# Tuning a minibinder against a BrnT family toxin

The starting design is a 74-residue minibinder that lays two helices against its target, a BrnT family toxin from Alphaproteobacteria. Every structure and outcome here reflects what a computer model predicts, with nothing measured in a laboratory.

Target sequence: MDVEYDEDKRRRILAERGLDVALAAEIWEGPHLDFPDMRQDYRENRIVTVGYIGARLAIVVWTERGSRRRVISMRKANEREKRKYAPDLAGRD

Starting design: DDEDDDEKSFSRKQAKRMLKFAQKRAKRKGLDKDELVKLFRRTLKNYLNYVPDDPTPEMIKRAKQIIKKVLKEQ

Predicted structure:
Amino acid sequence: MDVEYDEDKRRRILAERGLDVALAAEIWEGPHLDFPDMRQDYRENRIVTVGYIGARLAIVVWTERGSRRRVISMRKANEREKRKYAPDLAGRD
Amino acid sequence: DDEDDDEKSFSRKQAKRMLKFAQKRAKRKGLDKDELVKLFRRTLKNYLNYVPDDPTPEMIKRAKQIIKKVLKEQ
């Protein structure tokens, strides 16, 4: 799995949130959920993935760039999101 | 008045985009029609759980009705 990202943005996210965008590929290696981000009429198809990076439930917004995945943002799931998504993820093996 | 028009509700346009998303994944995985329907319904649930405002039961019911109509048009 090849990911790409803006290096300056990676540094900001790491400094501000303690999350390393370079590790984003982990979210697709275990149980995860995908759905389109339709909160706005984006010109590109943005996808939301909810899954695990390490032991932390995380949310990555990304778009397809050929065979690579362009990471747009990455954050920890909040408590509401954990309650909503954990049952669906627990059923995966 | 214009702020109450369709802006915050799940729309038929959004349902068609979501179906296209599900169809693309179904094709990659070789899913049959029943599995596609399950994937589409699960995708709706996950999207509604993601939006910042919790949807009301009425909004969820309307969203389910819209996706049923979009599926029947296929």

On the binder's first helix, Gln14, Arg17 and Met18 gather around the target's loop residue Met38, while Phe21 rests on target Asp34, Phe35, Pro36 and Ile47. On the second helix, Asn46 and Asn49 meet target Tyr85, Tyr47 lies against Phe35 and Met38, and Tyr50 reaches Phe35, Arg39, Val48 and Ile59. Each round mutates the best design so far, called the incumbent.

## Round 1: N49G

What happens when Asn49 on the second helix becomes glycine? The modelled interface deteriorates sharply, and the starting design stays. Asn49 packs against target Lys84 and Tyr85 and hydrogen-bonds to Arg80 through backbone, whereas the variant has no reliable placement. Glycine probably removes useful packing and loosens the helix.

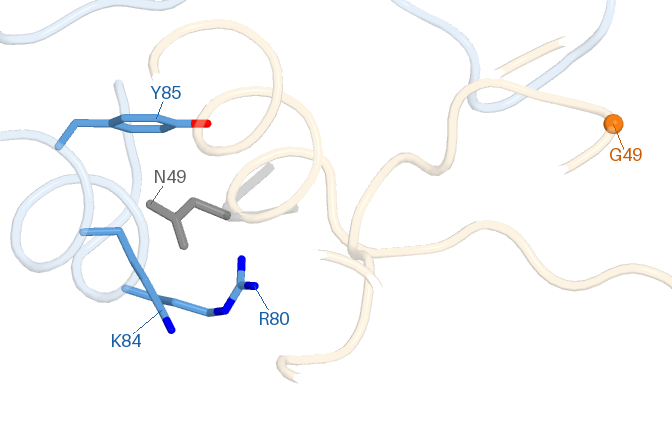
N49G laid onto the earlier design's pose, with the old side chain gray, the new one orange, and target Arg80, Lys84 and Tyr85 blue. In every panel, a dashed line is a polar contact in that particular model; the discussion ignores those that don't recur across predictions.

## Round 2: K24E and Y47R

How does the binder respond to a charge swap on the first helix and an arginine on the second? It is expected to be a far weaker binder, so both are dropped. Lys24 pairs with target Glu64, and Tyr47 covers Phe35 and Met38. The variant cannot be docked with confidence, perhaps because of charge repulsion, a charge on a nonpolar patch, or both.

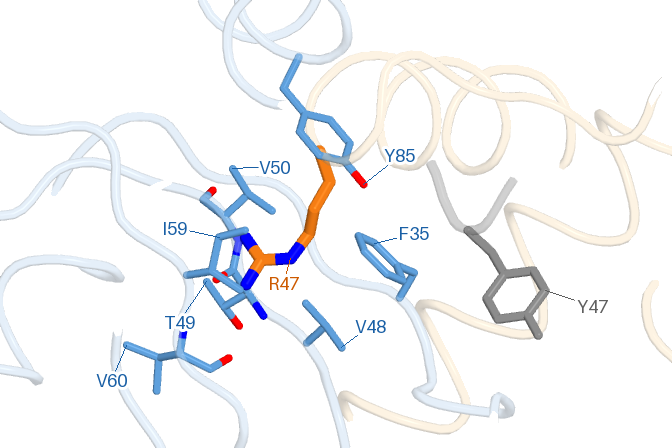
Y47R laid onto the earlier design's pose, near target Phe35, Val48, Ile59 and Tyr85.

## Round 3: P52M and D53P

What comes of shifting a proline along the loop after the second helix? Predicted affinity increases, and this variant becomes the incumbent. Both positions only graze target Arg80, before and after. Binder Val51 gains packing on Arg39, while Lys45 loses its salt bridge to Asp88. A reshaped loop may seat its neighbours better, but neither mutation can be credited alone.

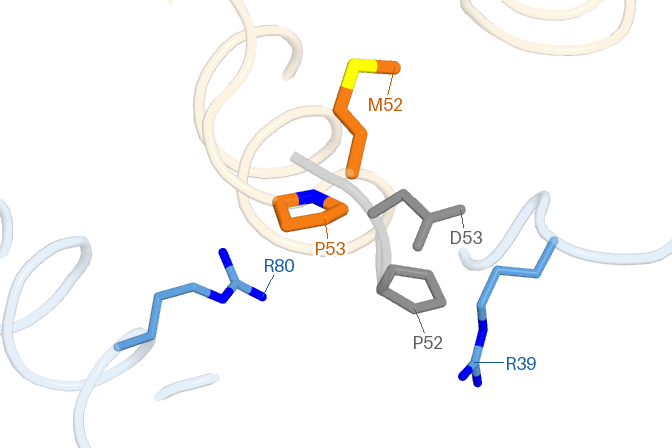
D53P and P52M with target Arg39 and Arg80.

## Round 4: Q14L

Does leucine suit position 14 on the first helix? Q14L is predicted to be damaging and is discarded. Leucine packs on target Met38 as glutamine does, and binder Met18 even adds contact with Pro36, so the contacts leave the decline unexplained.

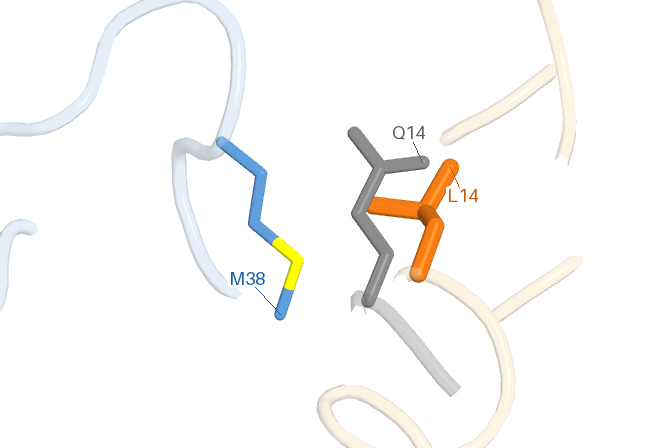
Q14L beside target Met38.

## Round 5: N46G and Y50F

What if two side chains on the second helix are trimmed? The pair is predicted to be tolerated, with no real gain, so the incumbent stands. Gly46 keeps the backbone hydrogen bond to target Tyr85 but gives up packing on Leu33, Phe35 and Tyr85 and a hydrogen bond to Asp88. Phe50 retains the ring's packing without the hydrogen bond to Arg39. Both changes may be mild, or their effects may cancel.

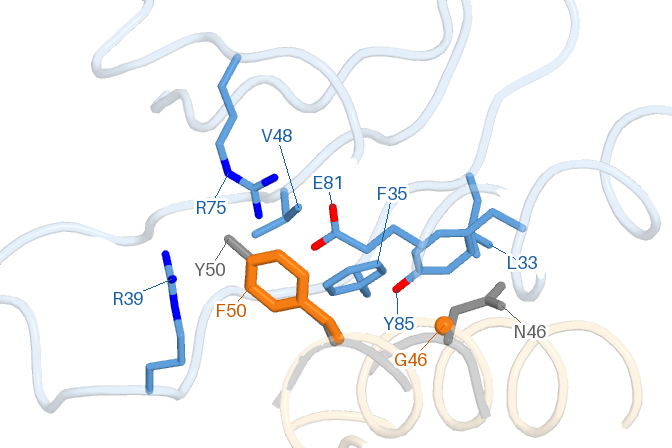
Y50F and N46G among target Leu33, Phe35, Arg39, Val48 and Tyr85.

## Round 6: Q14N

How does a shorter amide fare at position 14? Predicted affinity decreases, and Gln14 stays. Asparagine still touches target Met38, so no lost contact accounts for this. Since leucine also falls short, glutamine's combination of reach and polarity may matter.

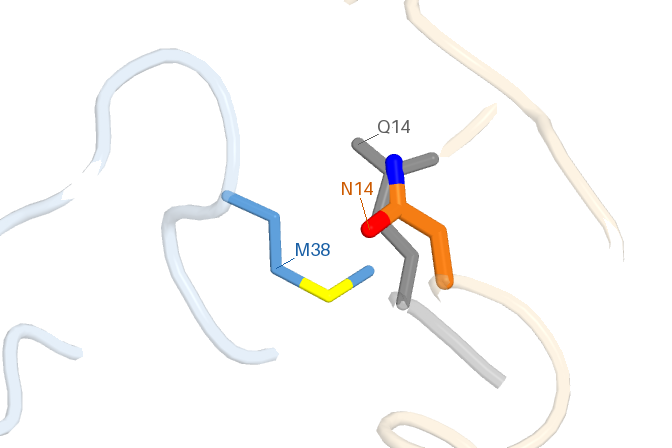
Q14N beside target Met38.

## Round 7: N46I and N49D

What follows from replacing both of these second-helix asparagines? The variant is expected to be a weaker binder and is set aside. Ile46 preserves packing on target Leu33, Phe35 and Tyr85 but cannot hydrogen-bond to Asp88. Asp49 loses contact with Tyr85 and brings a negative charge close to Asp88. Either change could make that acidic neighbour harder to accommodate.

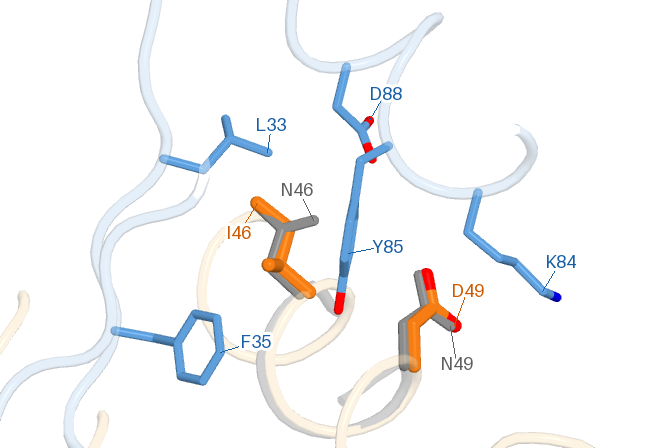
N46I and N49D with target Leu33, Phe35, Lys84, Tyr85 and Asp88.

## Round 8: F21V

What does valine do in place of the first helix's Phe21? The modelled interface deteriorates severely, and the phenylalanine stays. Its ring spans target Asp34, Phe35, Pro36 and Ile47, whereas valine reaches only Pro36. This lone mutation suggests that the site needs a broad nonpolar surface.

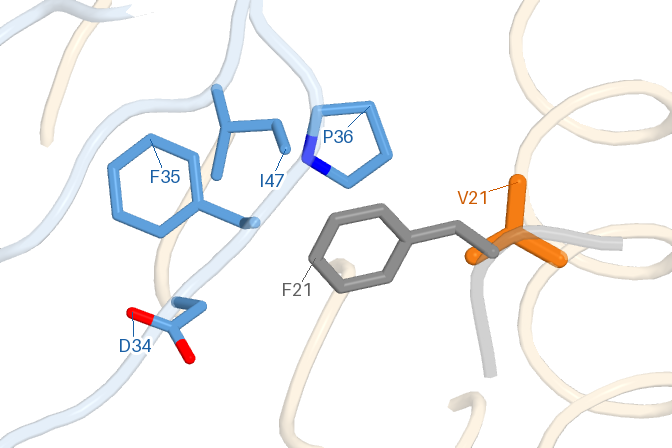
F21V with target Asp34, Phe35, Pro36 and Ile47.

## Round 9: R17W and R42G

How does exchanging an arginine on each helix turn out? Predicted affinity decreases steeply, so neither change is kept. Trp17 adds target Pro36 and Asn45 to the existing Met38 contact, but Gly42 abandons a salt bridge with Asp88. Binder Phe21 also loses Ile47, and Asn46 loses Leu33. The bulky ring or the flexible glycine may unsettle the wider fit.

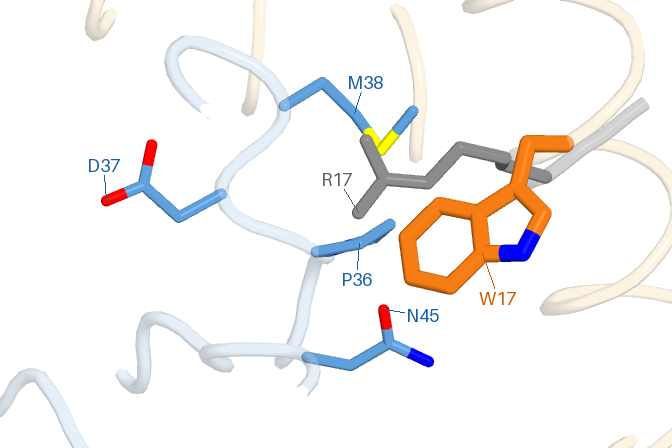
R17W with target Pro36, Asp37, Met38 and Asn45.

## Round 10: M18L and Y50F

What results from a conservative substitution on each helix? The modelled interface improves, and both enter the incumbent. Leu18 packs on target Pro36 as well as Met38. Phe50 keeps its packing on Phe35, Arg39, Val48 and Ile59, shedding the hydrogen bond to Arg39, and binder Lys45 regains its salt bridge to Asp88. Both new side chains plausibly suit their largely nonpolar surroundings, though their separate contributions are unknown.

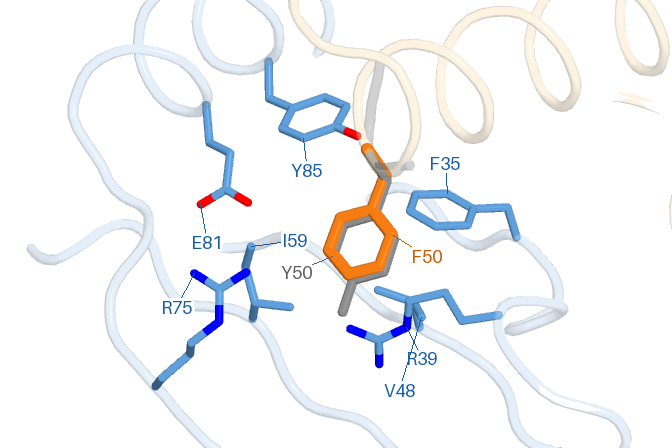
Y50F among target Phe35, Arg39, Val48, Ile59 and Tyr85.

## Round 11: Y47L and N49V

Do aliphatic side chains suit these second-helix positions? Together they are predicted to be damaging, leaving the incumbent unchanged. Leu47 holds target Phe35 but loses Met38, while Val49 still packs on Lys84 and Tyr85 and has a backbone hydrogen bond to Arg80. Binder Phe50 slips from Ile59 and Val51 from Arg39, hinting that the helix sits less snugly.

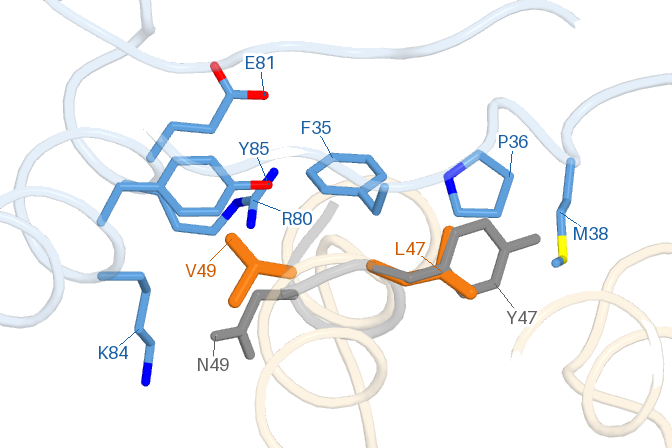
N49V and Y47L with target Phe35, Met38, Arg80, Lys84 and Tyr85.

## Round 12: R25A and F50H

What about alanine on the first helix and histidine on the second? This variant is expected to be a much weaker binder and goes no further. Ala25 forfeits the salt bridge to target Asp34. His50 keeps Phe35 and Arg39 but no longer reaches Val48 or Ile59. A smaller, polar ring probably matches those hydrocarbon side chains poorly, although the two mutations are not tested apart.

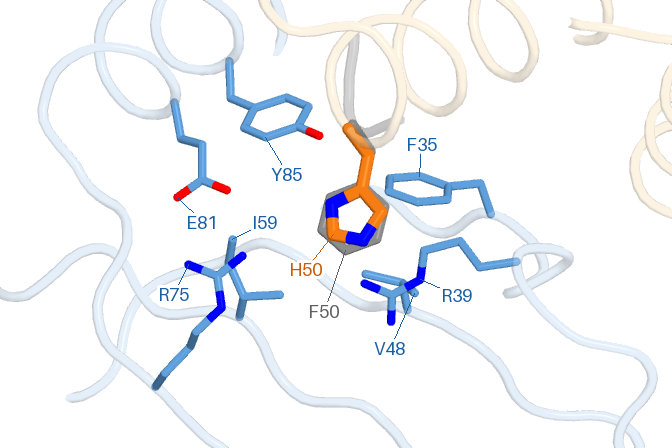
F50H with target Phe35, Arg39, Val48 and Ile59.

## Round 13: F21I and F50L

How does the design fare with aliphatic residues replacing these phenylalanines? The change is predicted to be severely damaging, and both rings stay. In the incumbent, each touches target Phe35, with Phe21 extending to Ile47 and Phe50 to Val48 and Ile59. Without them no dependable binding arrangement emerges, suggesting that hydrophobicity alone cannot replace their size and shape.

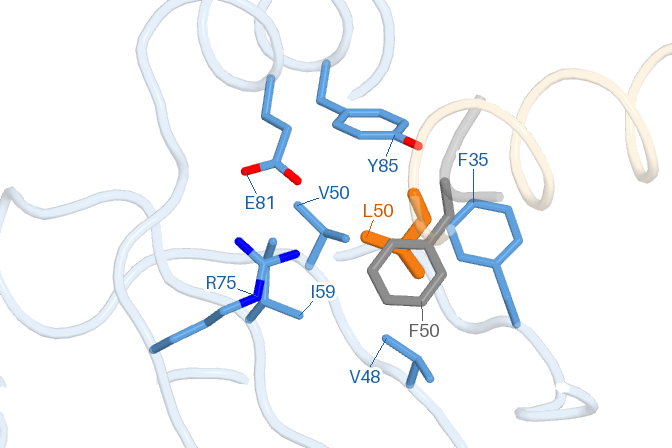
F50L with target Phe35, Val48, Ile59 and Tyr85.

## Round 14: R17T and F50Y

What happens when threonine takes position 17 and tyrosine returns to 50? Predicted affinity decreases, and the incumbent holds. Thr17 still touches target Met38, and Tyr50 restores the hydrogen bond to Arg39, while binder Lys45 loses its pairing with Asp88. Threonine's poor helix propensity or the partly buried hydroxyl at 50 could be responsible.

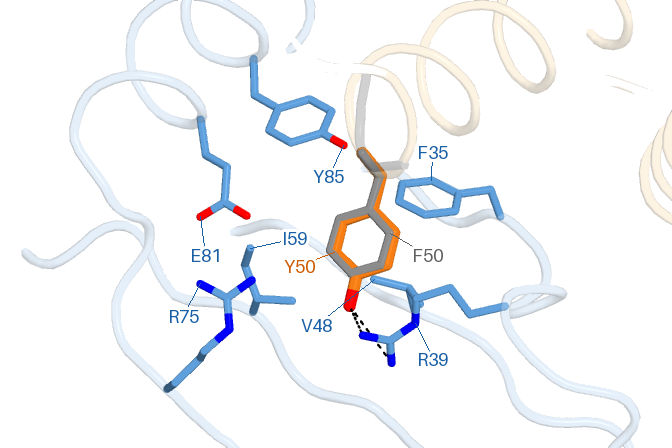
F50Y with target Phe35, Arg39, Val48 and Ile59.

## Round 15: L44A

What is the effect of shrinking Leu44 on the second helix? L44A is predicted to be advantageous and joins the incumbent. Neither residue contacts the target consistently, and binder Lys45 loses its salt bridge to Asp88, so contacts do not explain the gain. Alanine may alter how the binder's own helices settle.

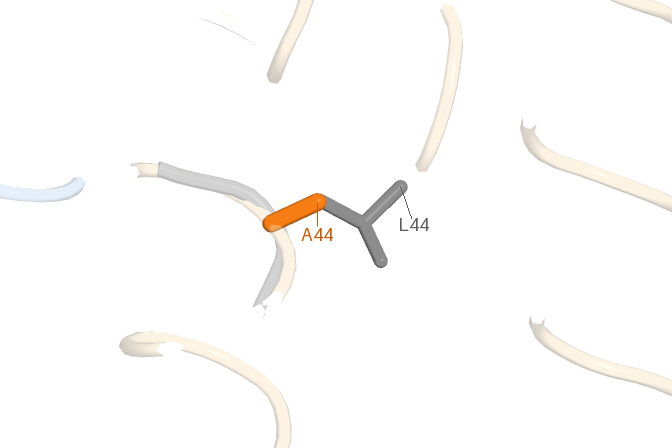
L44A, with no target residue close enough to be drawn.

## Round 16: Q23R and R25E

What does rearranging charges on the first helix do? Predicted affinity is about unchanged, so the incumbent remains. Position 23 stays clear of the target, while Glu25 trades a salt bridge with target Asp34 for a like-charge encounter. That bridge seems dispensable, unless Arg23 compensates, which makes F50H the likelier cause of the decline in round 12.

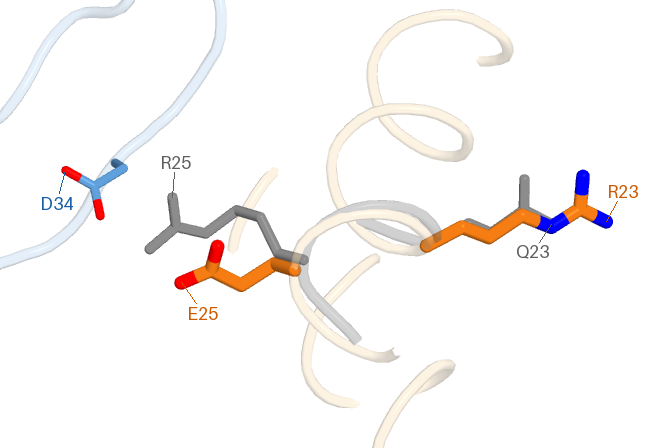
R25E and Q23R with target Asp34.

## Round 17: R17I and F21I

How do isoleucines fare at these first-helix positions? The modelled interface deteriorates greatly, and both are rejected. Ile17 keeps target Met38, but Ile21, like valine earlier, retains only Pro36. Binder Thr43 also loses Phe35, and Asn46 loses Leu33. The resemblance to F21V points toward the missing ring.

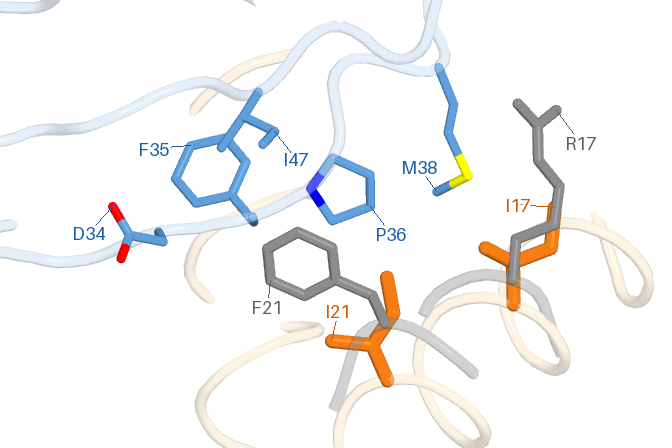
F21I and R17I with target Asp34, Phe35, Pro36, Met38 and Ile47.

## The final design

The best design comes from round 15 and carries M18L, L44A, Y50F, P52M and D53P. Its interface is modelled with confidence, and it is expected to be a far stronger binder than the starting design.

Final sequence: DDEDDDEKSFSRKQAKRLLKFAQKRAKRKGLDKDELVKLFRRTAKNYLNFVMPDPTPEMIKRAKQIIKKVLKEQ

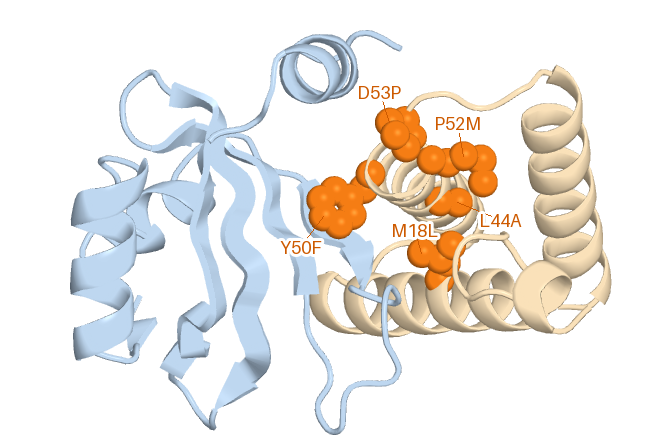
The whole final complex, with the target pale blue, the binder pale orange and side chains that differ from the start as orange spheres.

## What this target wants

The predictions favor aromatic rings around target Phe35: binder Phe21 reaching toward Pro36 and Ile47, Phe50 toward Val48 and Ile59, and Tyr47 toward Met38. The evidence is most direct at position 21, since the other rings change only alongside further mutations.

Around target Met38, they favor binder Gln14, Arg17 and Leu18. Beside target Tyr85, they favor the neutral amide of Asn49, while position 46 appears more forgiving. Binder Ala44 and the Met52–Pro53 loop help, apparently indirectly. Salt bridges look secondary, as those from binder Arg25 and Lys45 can be lost without a net predicted penalty.

The predictions argue against small branched residues at binder position 21, glycine at 49, and leucine or asparagine at 14. More tentatively, they also disfavor an acid at 49 and the loss of a large, hydrophobic ring at 47 or 50.